Substitutions in a nanobody against the quinol monooxygenase YgiN

The site on YgiN, a quinol monooxygenase from Rubritalea, poses a problem of mixed chemistry. Leucines and valines from a helical stretch and a strand lie among polar side chains and backbone groups, so a binder must cover nonpolar surface while replacing the hydrogen bonds that buried polar groups would otherwise make with water. All structures and outcomes here are computed, not measured.

Target sequence: MHVVATIIAKPESIDLVESELKKFIAPTLKEEGCIAYDLHRDNNNPATFVFYEEWSSKDLLDKHLQSPHLTAGLAAMDGHLESVVVLELTKY

Starting nanobody: QLQLVESGGGLVQAGGSLRLSCTASGSTGAMGWFRQGPGKEREFVAYINSSGSTTYYADSVKGRFTISRDNAKNTLYLQMNSLKSEDTAVYYCAALVTYPQLGLVWGKGTRVTVSS

Predicted starting complex, target first:
């Protein structure tokens, strides 16, 4: 299954959010069911970050969304985010 | 709206023990304990998944602290043994939420002071 996650940082927190999001990559790639986990920045909006993800199942995605490293990262970014939206997608 | 209330903080002598509780107003997914010491940033202490089957600890507390939960009571615990002065902090309960957005809900904290 494919996932697009959009994270919008507060303008004063772009560098902090970028740093914390990069920390997700290595531990997430080691998770069972992670097929792809690619972080991007919107070239026209530097506060907007996008993960392109692929997971082998919904259950393993749900385990990721409740993982200790995600929890730690959300705690570190608390007060620095405008929004976090996770879209679970069906490919046509 | 999910609410978290911590209790069990207090003054304790170095080498002593203390048990923190956190009661949630409803069912929760993964939960954790964080702490903020004087003049420090908030730091991770312990994590537990929704069933209670998987736990993780910060290196500084491993072997001394035990996280657990009682889902029938919507309550999270932190058993703190062999306390040190560097454990002095406000301890916060946190719960992961996915709706309406992915994020954390925090309690107001409970103060732990470890005297030497």
């Amino acid at each position: 299954m494919h996932v697009v996650a959009t994270i919008i940082a507060k303008p004063e927190s772009i560098d902090l959010v970028e740093s914390e999001l990069k920390k997700f990559i290595a531990p997430t790639l080691k998770e069972e069911g992670c097929i792809a986990y690619d972080l991007h920045r919107d070239n026209n909006n530097p506060a907007t970050f996008v993960f392109y993800e692929e997971w082998s199942s919904k259950d393993l995605l749900d385990k990721h969304l409740q993982s200790p490293h995600l929890t730690a990262g959300l705690a570190a970014m608390d007060g620095h985010l405008e929004s976090v939206v996770v879209l679970e997608l069906t490919k046509y | 709206q999910l609410q978290l209330v911590e209790s069990g903080g207090g003054l304790v002598q170095a080498g002593g023990s203390l048990r923190l509780s956190c009661t949630a107003s409803g069912s929760t997914g993964a939960m954790g304990w964080f702490r903020q010491g004087p003049g420090k940033e908030r730091e991770f202490v312990a994590y537990i998944n929704s069933s209670g089957s998987t736990t993780y600890y910060a290196d500084s507390v491993k072997g001394r602290f035990t996280i657990s939960r009682d889902n029938a009571k919507n309550t999270l615990y932190l058993q703190m043994n062999s306390l040190k002065s560097e454990d002095t902090a406000v301890y916060y309960c946190a719960a992961l939420v996915t709706y309406p957005q992915l994020g954390l809900v925090w309690g107001k904290g409970t103060r732990v002071t470890v005297s030497s």

Numbering is sequential along each chain and follows no antibody scheme. At the start, binder A30, Y47, Y56 and L96 gather around target Q66, S67 and P68. In the binder's third variable loop, Q101 meets the target strand, while L102 and L104 cover nonpolar residues around target L74. Binder F34 and W106 contact target A75, and binder R42 forms a salt bridge with target D78. Each mutant is made from, and compared with, the best binder so far, called the parent sequence.

G103S adds a small polar side chain at a loop glycine that grazes target L74. It can be thought of as neutral for predicted binding. Serine makes the same marginal contact, apparently fitting without adding anything, and the parent sequence is kept.

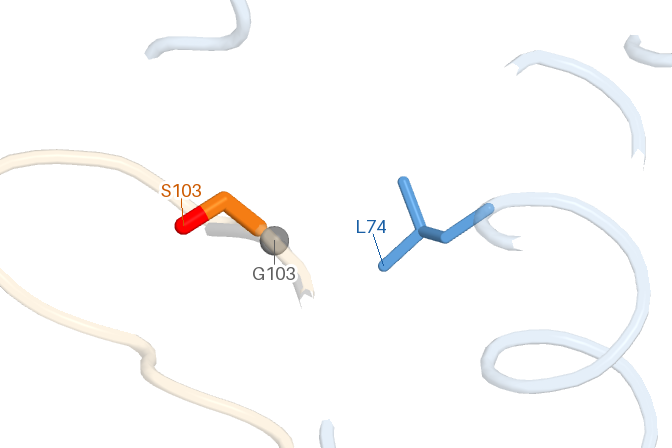
G103S beside target L74, with the old side chain in gray, the new one in orange and target residues in blue. Here and below, any dashes link polar atoms that lie close in one sampled model; the text goes by what most predictions agree on, which may be fewer bonds.

Q101W and G103L enlarge two loop residues together. Q101 rests against target S83 and V84 and hydrogen-bonds to the V84 backbone, while G103 skims target L74. If both are introduced, binding is predicted to weaken sharply. The mutant cannot be placed reliably on the target and is dropped. Crowding or loss of the hydrogen bond is plausible, but neither substitution can be singled out.

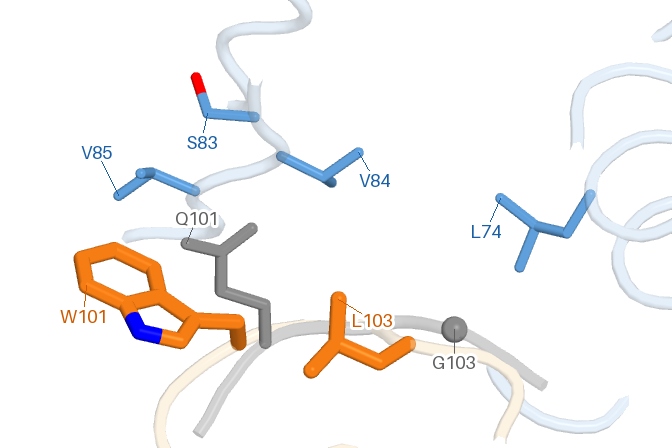
Q101W and G103L with target L74, S83, V84 and V85.

G29H and Y47F change a glycine that brushes target Q66 and a tyrosine that hydrogen-bonds to the Q66 backbone while lying against target Q66, S67 and P68. In the prediction, this mutant looks about even with the parent sequence, which stays. H29 finds no stable contact, and F47, lacking the hydroxyl, contacts target T71 instead. Binder L102 leaves target L70 but gains a backbone hydrogen bond with target V84, so gains and losses may cancel.

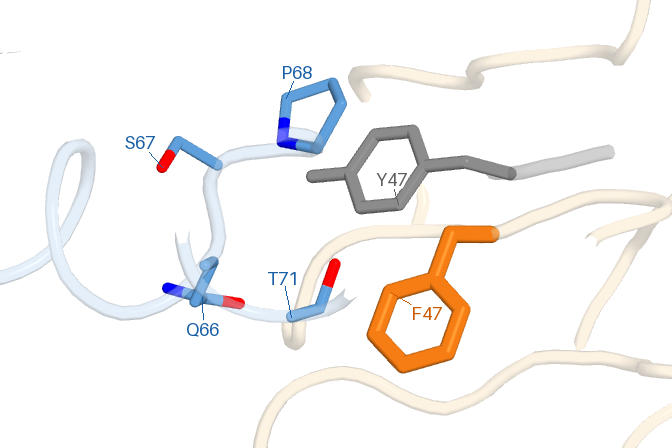
Y47F with target Q66, S67, P68 and T71.

L102Y replaces a loop leucine that contacts target L70, L74 and V84. The computed verdict is greatly improved binding, and the mutant becomes the parent sequence. Tyrosine keeps those contacts, reaches target L65 and V86, and hydrogen-bonds to the L65 backbone, although binder Y47 loses its packing against target Q66. In this background, the gain probably reflects fuller coverage of the nonpolar surface between helix and strand.

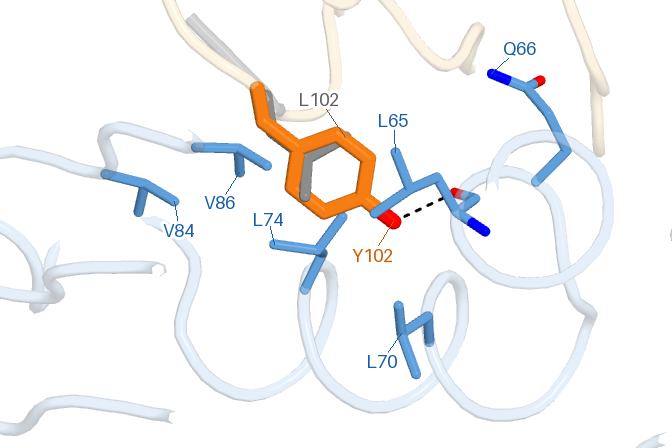
L102Y with target L65, Q66, L70, L74, V84 and V86.

Q101N and Y102L shorten the glutamine bonded to the target V84 backbone and remove the tyrosine bonded to the target L65 backbone. Modelling suggests much poorer binding, and the pair is discarded. N101 only packs against target V84, and L102 loses target L65 while gaining a backbone hydrogen bond with V84. Undoing L102Y could account for the decline by itself, so the share due to Q101N is unclear.

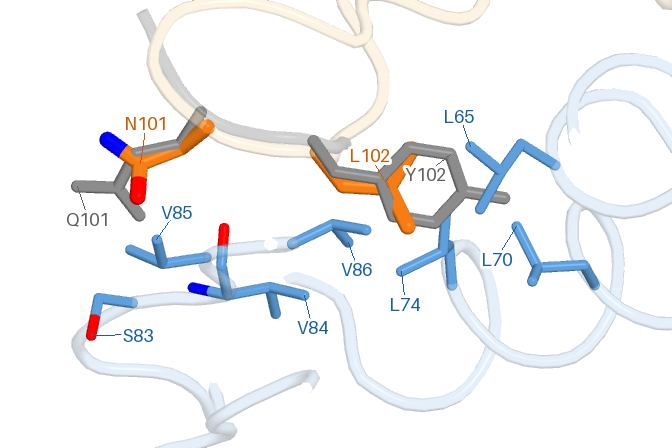
Q101N and Y102L with target L65, L70, L74, S83, V84, V85 and V86.

N49T puts a branched side chain near the start of the binder's second variable loop, where asparagine has no persistent target contact. Predicted binding after the substitution is weaker, so N49 stays. Threonine grazes target Q66, binder S50 gains hydrogen bonds to Q66, and binder Q101 reaches target V85. However, binder A30 loses its hydrogen bond to Q66 and binder Y47 loses target S67, a rearrangement that may cost more than it returns.

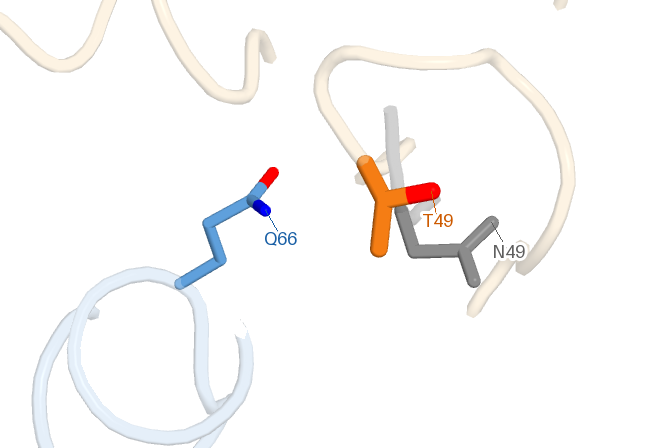
N49T with target Q66.

Y47Q and T54S come as a pair. Y47 hydrogen-bonds to the target Q66 backbone and lies against target S67, P68 and T71, whereas T54 has no lasting contact. The pair can be regarded as a predicted upgrade, and both enter the parent sequence. Q47 keeps the backbone bond and adds a hydrogen bond to target T71, while S54 remains out of contact. Binder S50 now hydrogen-bonds to target Q66, and the binder Y102 backbone to that of target V84. A flexible amide probably suits this polar patch better than a ring does.

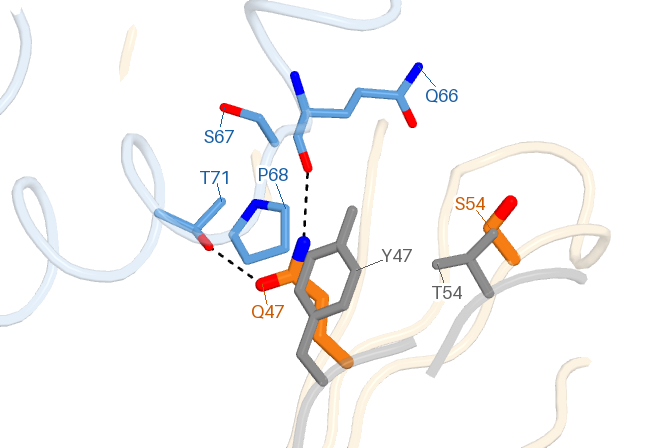
Y47Q and T54S with target Q66, S67, P68 and T71.

Y102L, now made alone, removes a ring that contacts target L65, L70, L74, V84 and V86. If it is introduced, binding is expected to stay about the same, and Y102 is retained. Leucine loses target L70 and the hydrogen bond to L65, but keeps the other packing and the backbone bond with V84. Binder Q47 also gains target P68. The earlier advantage of tyrosine thus seems to depend on the surrounding sequence.

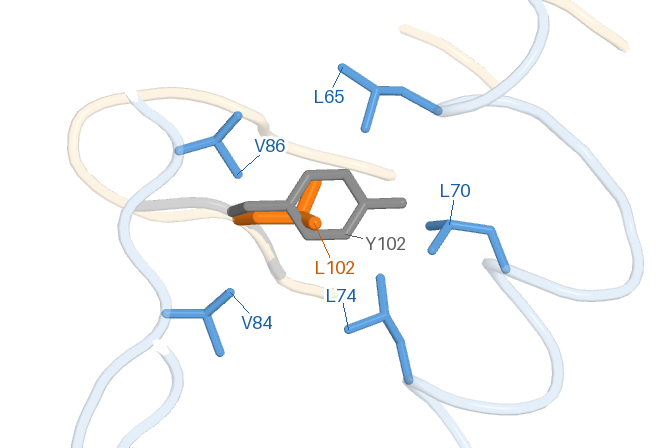
Y102L with target L65, L70, L74, V84 and V86.

L96Y places an aromatic ring at the base of the third loop, where leucine rests against target Q66. The mutant looks like a large step backward in predicted binding and is set aside. No dependable model of the complex emerges, so contacts cannot explain the result, though the ring may be too bulky for this position.

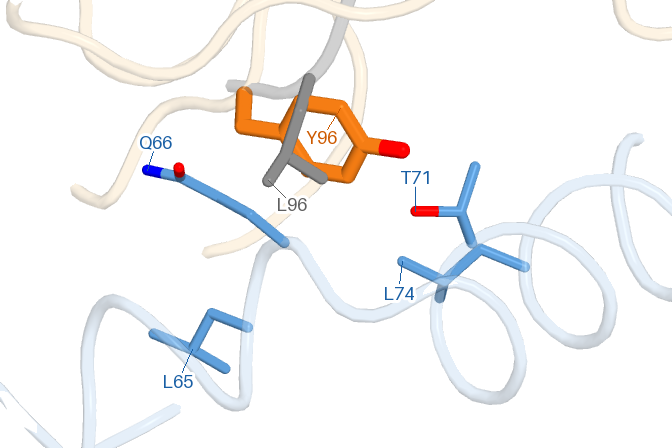
L96Y with target L65, Q66, T71 and L74.

A30G and Q101N each remove one carbon. A30 touches target Q66 and bonds to it through the binder backbone, while Q101 lies along target S83, V84 and V85. The predicted verdict is greatly reduced binding, and neither is kept. Both hydrogen bonds, to target Q66 and the V84 backbone, survive, but packing against Q66, S83 and V85 disappears, as does the bond from binder Q47 to target T71. Looser packing is a likely cause, though it cannot be assigned to either substitution alone.

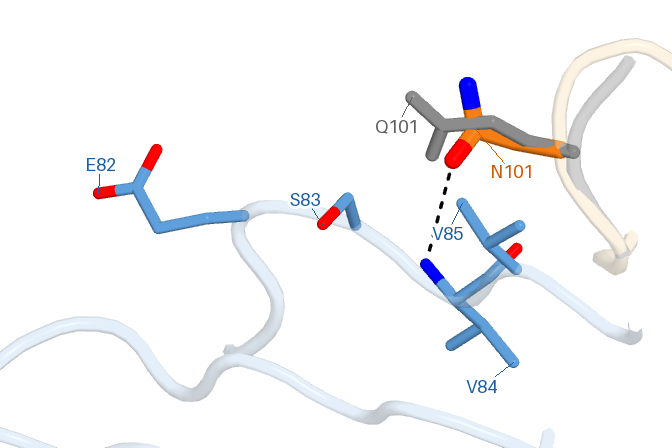
Q101N with target E82, S83, V84 and V85.

Q47Y restores tyrosine in place of the glutamine that hydrogen-bonds to target T71 and the Q66 backbone. Calculation suggests poorer binding, so Q47 stays. The ring spreads over target Q66, S67, P68 and T71 and keeps the backbone bond, but the T71 hydrogen bond is lost, along with those from binder S50 to Q66. Because binder S54 is still present, this isolates a benefit of Q47, probably arising from the polar network it supports.

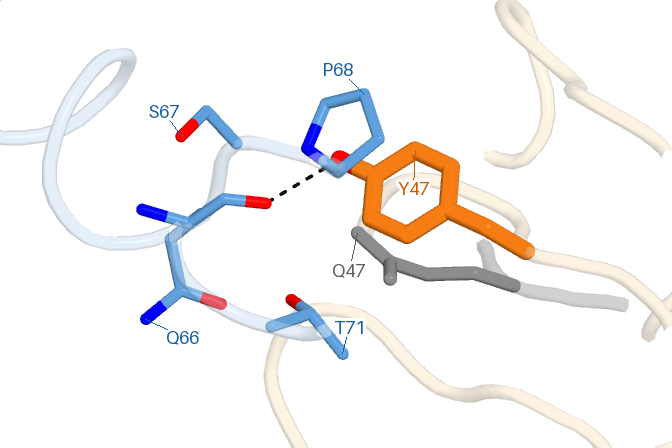
Q47Y with target Q66, S67, P68 and T71.

S50N enlarges a second-loop serine that hydrogen-bonds to target Q66 through both backbone and side chain. Modelled binding after S50N is weaker, and serine is retained. Asparagine keeps the backbone bond, but its side chain merely rests against Q66. The short hydroxyl appears better placed to meet the target amide.

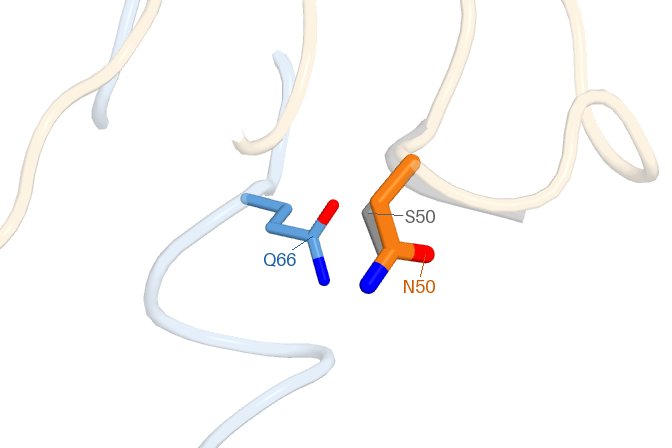
S50N with target Q66.

N49D introduces a negative charge, with little change of shape, at a residue that now lightly touches target Q66. It counts as an upgrade to predicted binding and joins the parent sequence. Aspartate touches Q66 just as lightly, and binder Q101 loses its packing against target V84. The contacts do not explain the gain.

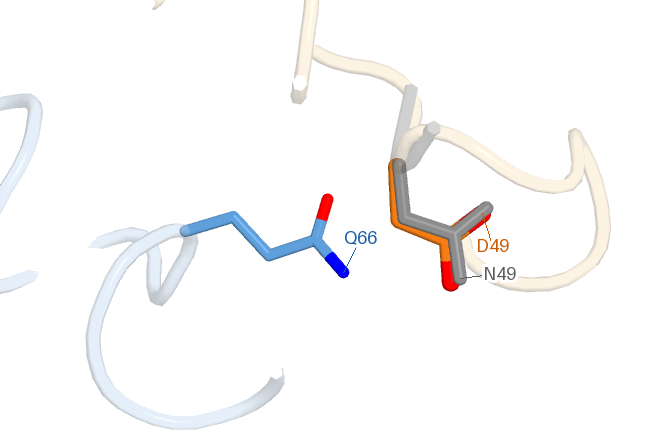
N49D with target Q66.

L96W exchanges the leucine lying against target Q66 for tryptophan. If it is introduced, binding is predicted to weaken greatly, so L96 remains. Tryptophan contacts target T71 and L74 and hydrogen-bonds to the T71 backbone. Meanwhile, binder R42 loses its salt bridge to target D78, and binder Q101 loses target S83 and its bond to the V84 backbone. Together with L96Y, this suggests that a large ring here displaces other parts of the interface.

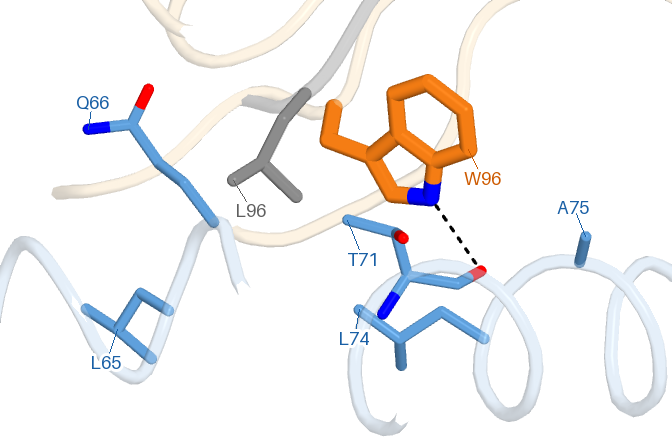
L96W with target L65, Q66, T71, L74 and A75.

Y102D substitutes a short, charged side chain for the tyrosine spanning target L65, L70, L74, V84 and V86. The modelled verdict is sharply reduced binding, and the mutant is dropped. Aspartate holds no stable contact. Binder P100 and Q101 pick up target L65 and V86, respectively, but the salt bridge to target D78 and the Q101 bond to target V84 are lost. A carboxylate is costly to bury among leucines and valines, which probably forces the loop to shift.

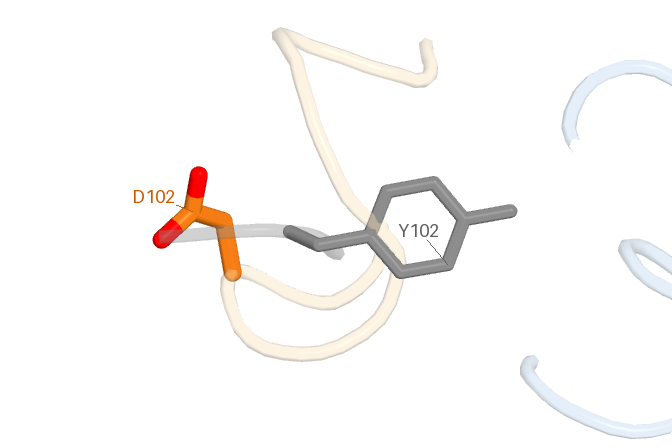
Y102D, with the old binder laid onto the new pose and no target residue near enough to be drawn.

Q47Y and D49S replace the glutamine bonded to target Q66 and T71 and the aspartate that brushes Q66. Modelling points to much poorer binding, and the parent sequence stands. Y47 again covers target Q66, S67, P68 and T71 at the expense of the hydrogen bond to T71 and those from binder S50, while S49 makes no steady contact. The decline exceeds that of Q47Y in the earlier background, hinting that losing D49 adds to the cost.

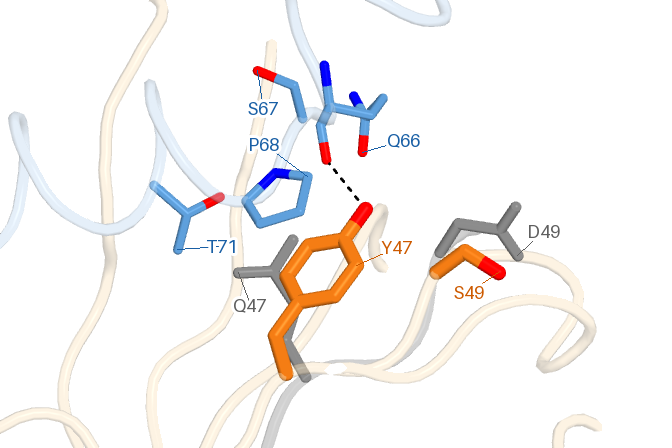
Q47Y and D49S with target Q66, S67, P68 and T71.

Y102L is made with D49 present, removing the tyrosine that covers the nonpolar patch and bonds to the target L65 backbone. Predicted binding afterward is about the same, and Y102 is kept. Leucine gives up target L65 and L70 but holds L74, V84, V86 and the backbone bond with V84, while binder Q101 regains packing against V84. Covering this smaller nonpolar area appears sufficient in this background.

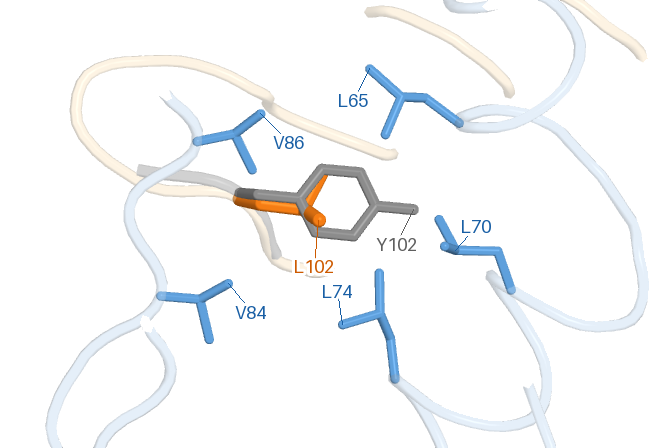
Y102L with target L65, L70, L74, V84 and V86.

The best design overall carries Y47Q, N49D, T54S and L102Y. It is predicted to bind far better than the starting nanobody, and its interface is modelled with confidence.

Final sequence: QLQLVESGGGLVQAGGSLRLSCTASGSTGAMGWFRQGPGKEREFVAQIDSSGSSTYYADSVKGRFTISRDNAKNTLYLQMNSLKSEDTAVYYCAALVTYPQYGLVWGKGTRVTVSS

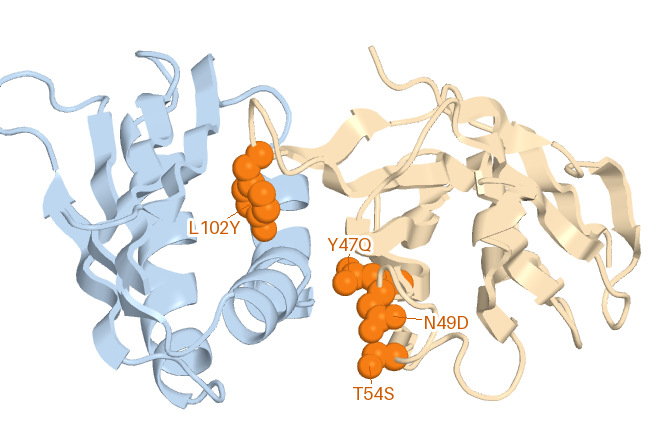
The whole final complex, with the target in pale blue, the binder in pale orange and side chains that differ from the start as orange spheres.

The predictions favor a binder that covers the target's leucine and valine patch with a sizeable, largely nonpolar side chain at position 102. Tyrosine gives a large gain in the starting background, and leucine does about as well once Q47 and S54 are present. Around target Q66 and T71, they favor well-placed hydrogen-bonding groups, namely glutamine at binder 47 and serine at 50. Aspartate is preferred at binder 49 for reasons the contacts leave open, and T54S has no demonstrated effect of its own.

The favored interface also keeps binder A30 and L96 against target Q66, binder Q101 along the target strand, and binder R42 paired with target D78, although A30 and Q101 are changed only in double mutants and R42 is never varied. The predictions argue against large aromatic rings at binder 96, aspartate at 102, threonine at 49, asparagine at 50 and a return to tyrosine at 47. Added contacts at one position tend not to help when they cost hydrogen bonds or the salt bridge elsewhere.